The site on this bacterial acylphosphatase poses a mixed chemical problem. Its helices display hydrophobic side chains and backbone groups, bordered by charged residues, so a binder has to cover a greasy surface without stranding its polar neighbors. The binder here is a nanobody. All structures and changes in binding are computed predictions, unconfirmed by measurement.

Target: MKAVKLTISGKVQGVGYRRWFAQYAVALGLKGYVMNLDSDAVEALLLGDDGMVAELVNRAKVGPTHAVVTDVVIVELASEQQTFTDFQIRRE

Starting nanobody: QVQLQESGGGLVQPGGSLRLSCAASGSFFSLYLMGWYRQPPGKQREWVATILPDGRIYYADSVKGRFAISRDNAKNTVYLQMNDLKPEDTAVYYCNAFYDVDMSWGQGTQVTVSS

Here is the predicted structure of the unmutated complex.
């Protein structure tokens, strides 16, 4: 069980990034959220299997076809302190 | 864009086995992340198993050791072998395919484990 928070920078808002990320997370059985930040970046939290978290982190560096990802900042969190039961696209 | 069709569901006694198949149509099946999900009566759809294009496999804790996912890229088919079935495994089982922004679901196949 692993938890990470990602801050994803680049051309990542208005290009379907959040929907793509959420669909990928669901397909990997991961929990957490993804949302746009005021700074044009995207924030995501992933909770789940270590291998599946690592897979989505690697995919997040590329994103969907129309995204241009320039940086992904990864912060490891204490997985036992996370209480997510699904994966959500947050509005804020 | 792929189209998916599940088969192999049915009525089985507790402790029994079923093998589900999911036939995919369309190109580039070998690139798709394939999975099985299920929707128990009165509950939300839940993840069961995933097989990656490179063959890595992951299971929900509730099915580990009892279920086995596999894929046959030559036949554009993914399978779910379900062993030691329990009444709580009763659900509509859905096949899922994901690549880039393209996510597709099958129509579902009913699995009923009578107790």

Numbering runs sequentially along each chain, without an antibody numbering scheme. At the outset, the binder's Leu33 and Phe98 rest against target Tyr24 and Ala27, its Tyr37 and Thr50 hydrogen-bond to target backbone, and its Arg56 pairs with target Glu55. Each variant edits the current lead, the best design so far, and is compared with it.

## Variant 1: position 52

Per the model, phenylalanine in place of Leu52 probably leaves affinity unchanged. This CDR2 side chain still lies against target Glu55, and the larger ring also reaches target Leu28. The extra contact is not enough by itself, and the starting design remains the current lead.

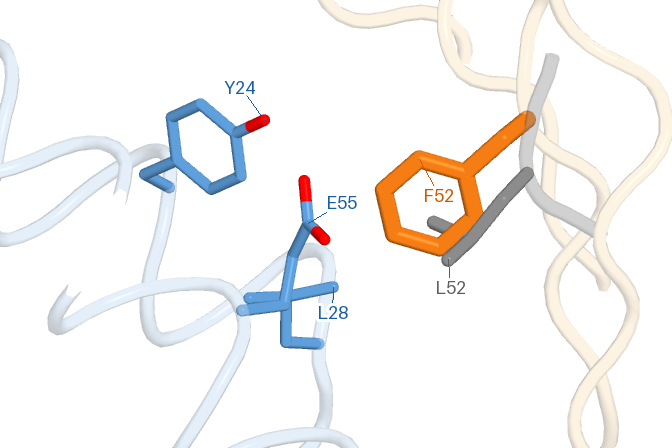
Leu52 to phenylalanine beside target Tyr24, Leu28 and Glu55, with the old side chain gray, the new one orange and the target's residues blue. Each close-up shows one of several predicted models, with close polar atoms joined by dashes; a bond that most other predictions lack is treated as absent in the text.

## Variant 2: positions 33 and 52

Methionine in place of Leu33, with threonine in place of Leu52, gives predicted affinity parity. In CDR1, methionine keeps leucine's contact with target Tyr24 but gives up Ala27 and Leu28. The short threonine only grazes target Glu55. The thinner packing seems tolerable here, but neither edit is kept.

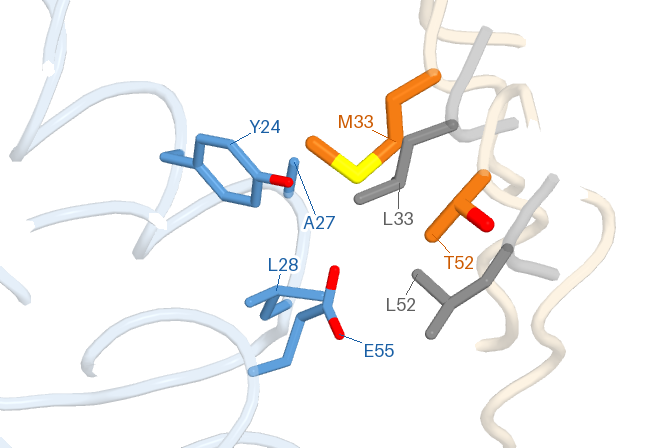
Leu33 to methionine and Leu52 to threonine, with target Tyr24, Ala27, Leu28 and Glu55.

## Variant 3: positions 58 and 98

With tryptophan in place of Tyr58 and tyrosine in place of Phe98, the modelled complex is less stable. In the current lead, Tyr58 of CDR2 covers target Gly51 and Met52, while Phe98 of CDR3 meets target Gln23, Tyr24 and Ala27. The variant cannot be placed reliably. Either enlarged ring might crowd its site, and both are dropped.

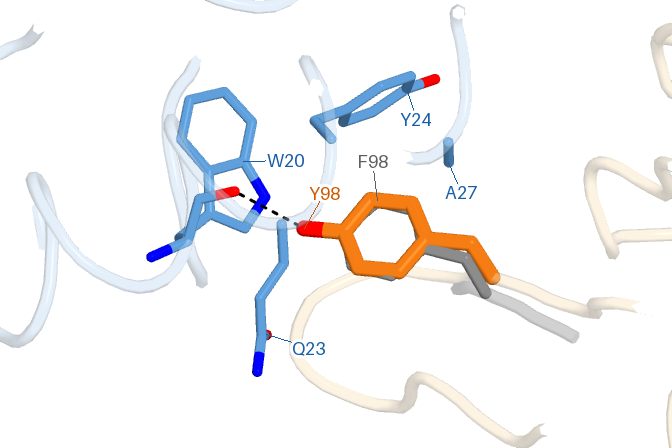
Phe98 to tyrosine, with target Trp20, Gln23, Tyr24 and Ala27.

## Variant 4: positions 52 and 101

With phenylalanine in place of Leu52 and serine in place of Val101, predicted affinity is higher than the current lead's. Phe52 now spans target Leu28, Met52 and Glu55. In CDR3, valine's packing against target Trp20 gives way to serine's light touch on Arg19, Trp20 and Gln23. Binder Trp47 gains contacts, while Leu33, Tyr37 and Asp100 lose some.

Since Phe52 alone was neutral, the serine probably contributes, independently or in partnership with it. Both edits carry forward.

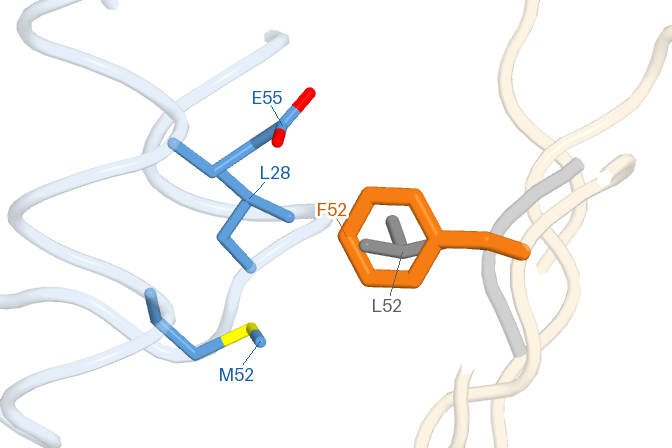
Leu52 to phenylalanine, with target Leu28, Met52 and Glu55.

## Variant 5: position 58

For leucine in place of Tyr58, the predicted binding verdict is strongly unfavorable. No dependable pose emerges. Glycine has no side chain, so target Gly51 may offer a flat surface that suits tyrosine's ring better than a branched leucine. Tyr58 stays.

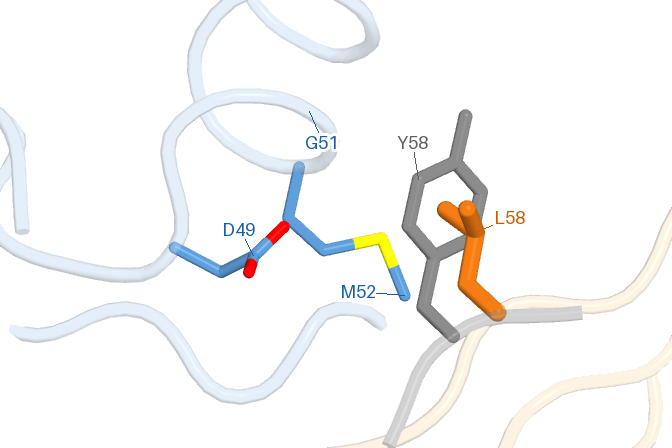
Tyr58 to leucine, with target Asp49, Gly51 and Met52.

## Variant 6: position 34

Leucine in place of Met34 is expected to leave the nanobody about as able to bind. Neither side chain at this CDR1 position touches the target consistently, which fits a neutral hydrophobic swap. The edit is not kept.

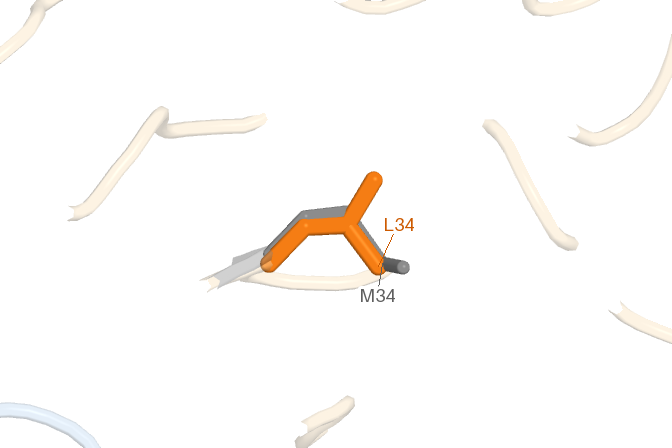
Met34 to leucine, with no target residue close enough to draw.

## Variant 7: position 28

According to the model, serine in place of Phe28 probably does not alter affinity. This CDR1 position has no lasting target contact with either residue, so the ring appears dispensable. Binder Met103 slips off target Ala27 without evident cost. The current lead stands.

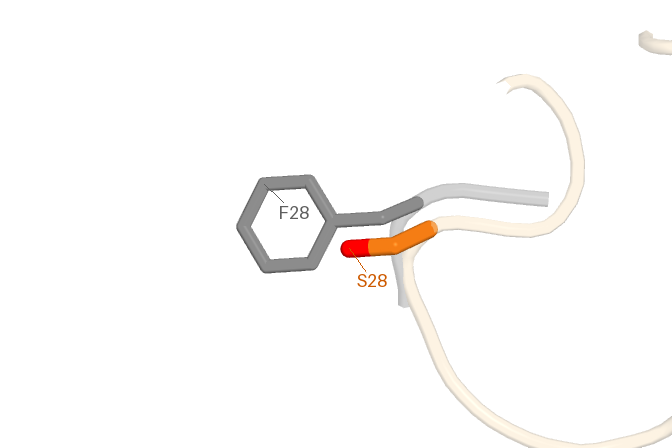
Phe28 to serine, with no target residue near enough to show.

## Variant 8: position 52

Threonine in place of Phe52 brings a predicted affinity loss. The ring that covered target Leu28, Met52 and Glu55 is gone, and the pose becomes uncertain. Threonine was tolerated in variant 2, alongside Met33 and Val101, so the value of this ring seems to depend on the rest of the binder. Phe52 is retained.

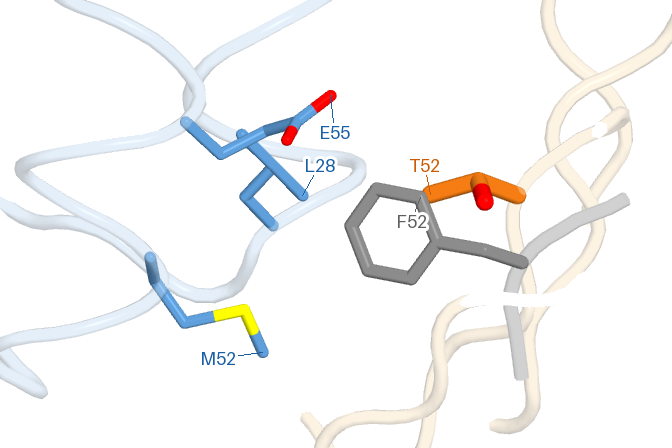
Phe52 to threonine, with target Leu28, Met52 and Glu55.

## Variant 9: positions 57 and 103

With threonine in place of Ile57 and leucine in place of Met103, the computed complex is more stable. Position 57 in CDR2 stays clear of the target. In CDR3, Leu103 keeps methionine's packing against target Gln23, Val26 and Ala27 and adds a backbone hydrogen bond with Gln23. Binder Asp102 gains a salt bridge to target Arg19, while Tyr37 loses its bond to the target's Ala27 backbone.

A better-seated CDR3 is a plausible explanation, although neither edit is tested alone. Both join the current lead.

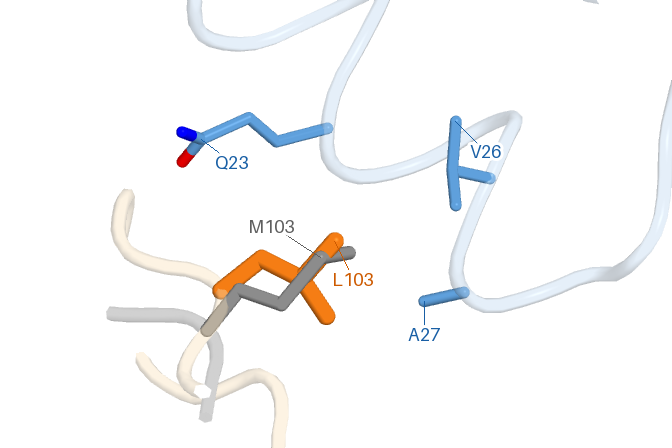
Met103 to leucine, with target Gln23, Val26 and Ala27.

## Variant 10: positions 50 and 103

With aspartate in place of both Thr50 and Leu103, predicted affinity is far lower than the current lead's. Thr50, in CDR2, had hydrogen-bonded to the backbone of target Ala27 and touched Met52, while Leu103 covered target Val26 and Ala27. No reliable pose remains. Burying a carboxylate at either largely nonpolar spot is probably costly, and both edits are discarded.

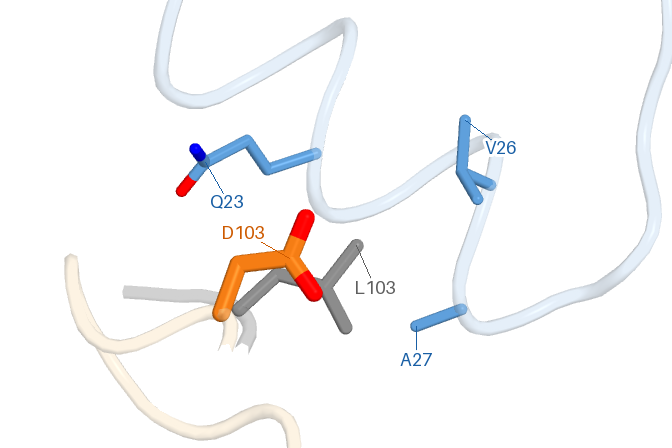
Leu103 to aspartate, with the variant laid onto the earlier design's pose beside target Gln23, Val26 and Ala27.

## Variant 11: position 50

For tyrosine in place of Thr50, the computed verdict on binding is strongly unfavorable. The model finds no convincing placement. Tyrosine also has a hydroxyl, but at the end of a bulky ring that probably cannot fit where threonine reaches the target's Ala27 backbone. Thr50 stays.

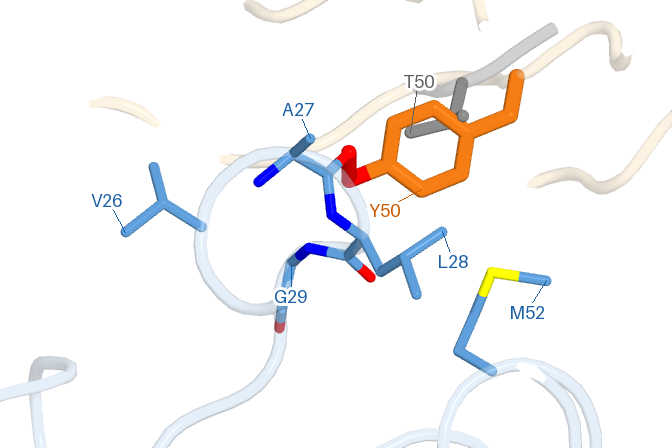
Thr50 to tyrosine, with target Val26, Ala27, Leu28, Gly29 and Met52.

## Variant 12: positions 57 and 101

Isoleucine in place of Thr57, with phenylalanine in place of Ser101, is predicted to leave the binder roughly as able to bind. Position 57 again makes no steady contact. Ser101 had a backbone hydrogen bond with target Arg19, whereas Phe101 has one with Gln23 and leans on Arg19, Trp20 and Pro64. Binder Tyr37 regains its bond to target Ala27, but the Asp102 salt bridge and Leu103 hydrogen bond disappear. Gains and losses may cancel, and neither edit is kept.

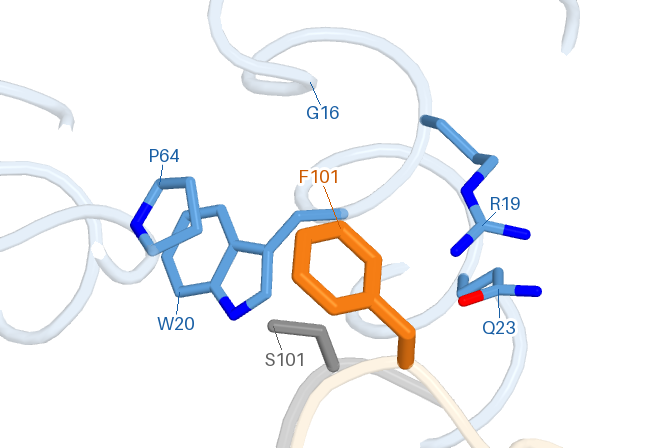
Ser101 to phenylalanine, with target Gly16, Arg19, Trp20, Gln23 and Pro64.

## Variant 13: positions 33 and 50

Per the model, tryptophan in place of Leu33 with tyrosine in place of Thr50 probably lowers affinity sharply. Both original residues contact target Ala27, and the bulkier variant has no trustworthy pose. Tyr50 alone already had a similar effect, so little can be concluded about Trp33. Both are set aside.

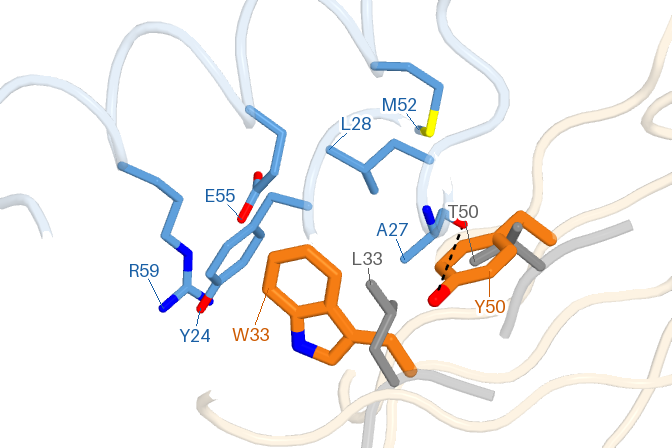
Leu33 to tryptophan and Thr50 to tyrosine, with target Tyr24, Ala27, Leu28, Met52, Glu55 and Arg59.

## Variant 14: position 103

Glycine in place of Leu103 yields a predicted loss of affinity. Leucine's packing against target Gln23, Val26 and Ala27 shrinks to a faint touch on Gln23. Binder Asp102 also loses target Arg19, although Tyr37 recovers its bond to Ala27. The hydrophobic side chain probably both covers the helix and steadies CDR3, and Leu103 remains.

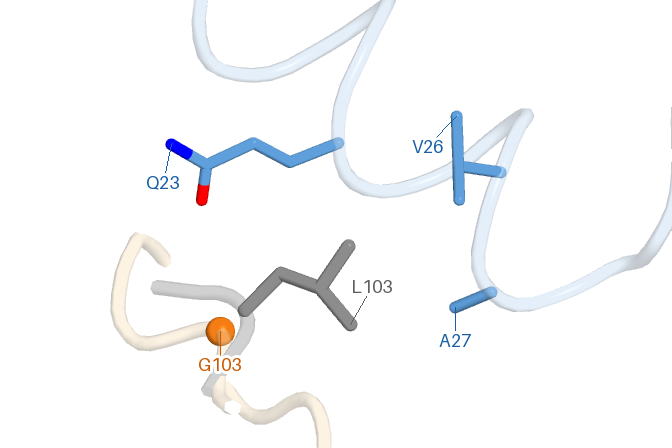
Leu103 to glycine, with target Gln23, Val26 and Ala27.

## Variant 15: position 99

With aspartate in place of Tyr99, the modelled complex is much more stable. Neither residue at this CDR3 position contacts the target steadily, so the effect appears indirect. Neighboring Asp100 gains a salt bridge to target Arg59 and a backbone hydrogen bond with Trp20, and binder Leu33 regains target Tyr24. The edit may reshape the loop, or add helpful negative charge near the target's arginines. This variant becomes the current lead.

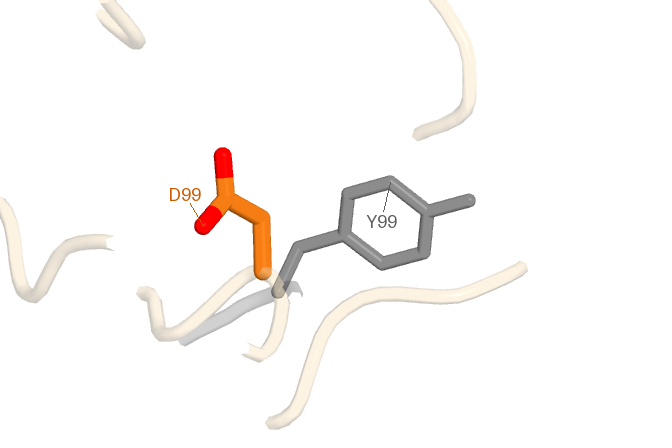
Tyr99 to aspartate, with no target residue close enough to draw.

## Variant 16: positions 58 and 102

With threonine in place of Tyr58 and proline in place of Asp102, expected affinity is far below the current lead's. The edits remove the ring over target Gly51 and Met52 and the charge paired with target Arg19, and the pose is no longer dependable. Proline may also distort CDR3. Their separate effects are unknown, and neither is kept.

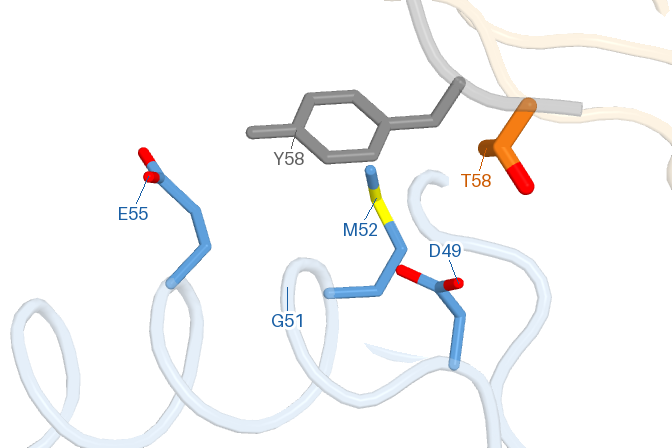
Tyr58 to threonine, with target Asp49, Gly51, Met52 and Glu55.

## The resulting design

The best design is variant 15, carrying Phe52, Thr57, Asp99, Ser101 and Leu103. Its interface is modelled with confidence, and it is predicted to bind far better than the starting nanobody.

Final nanobody: QVQLQESGGGLVQPGGSLRLSCAASGSFFSLYLMGWYRQPPGKQREWVATIFPDGRTYYADSVKGRFAISRDNAKNTVYLQMNDLKPEDTAVYYCNAFDDSDLSWGQGTQVTVSS

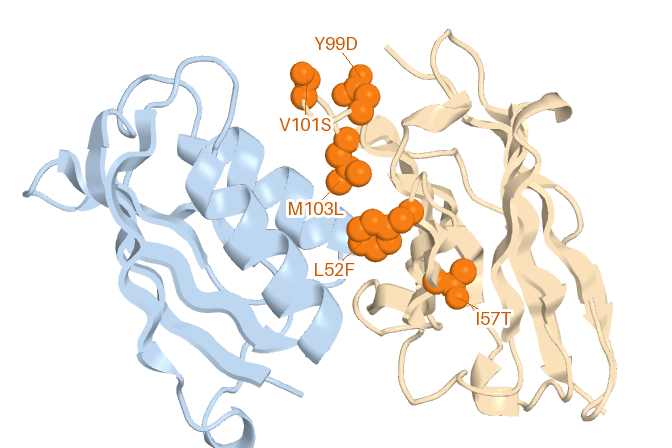
The whole final complex, with the target pale blue, the binder pale orange and the side chains that differ from the start as orange spheres.

## What this target wants

The predictions favor hydrophobic cover for the target helix bearing Gln23, Tyr24, Val26 and Ala27, supplied by binder Leu33, Phe98 and Leu103. Binder Tyr37 and a small Thr50 hydrogen-bond to that helix's backbone. Over target Met52, they favor the aromatic rings of binder Trp47, Tyr58 and, in this background, Phe52.

Charge suits the edges, where binder Arg56, Asp100 and Asp102 pair with target Glu55, Arg59 and Arg19, respectively. Aspartate is strongly favored over tyrosine at binder position 99 despite making no steady contact. Position 101 appears to accept serine or phenylalanine, and positions 28 and 34 tolerate the edits tried.

The predictions argue against bulk at binder position 50, replacing Tyr58, shrinking Phe52 to threonine, removing the side chain at 103, and putting aspartates at 50 and 103 together, against the target's hydrophobic center.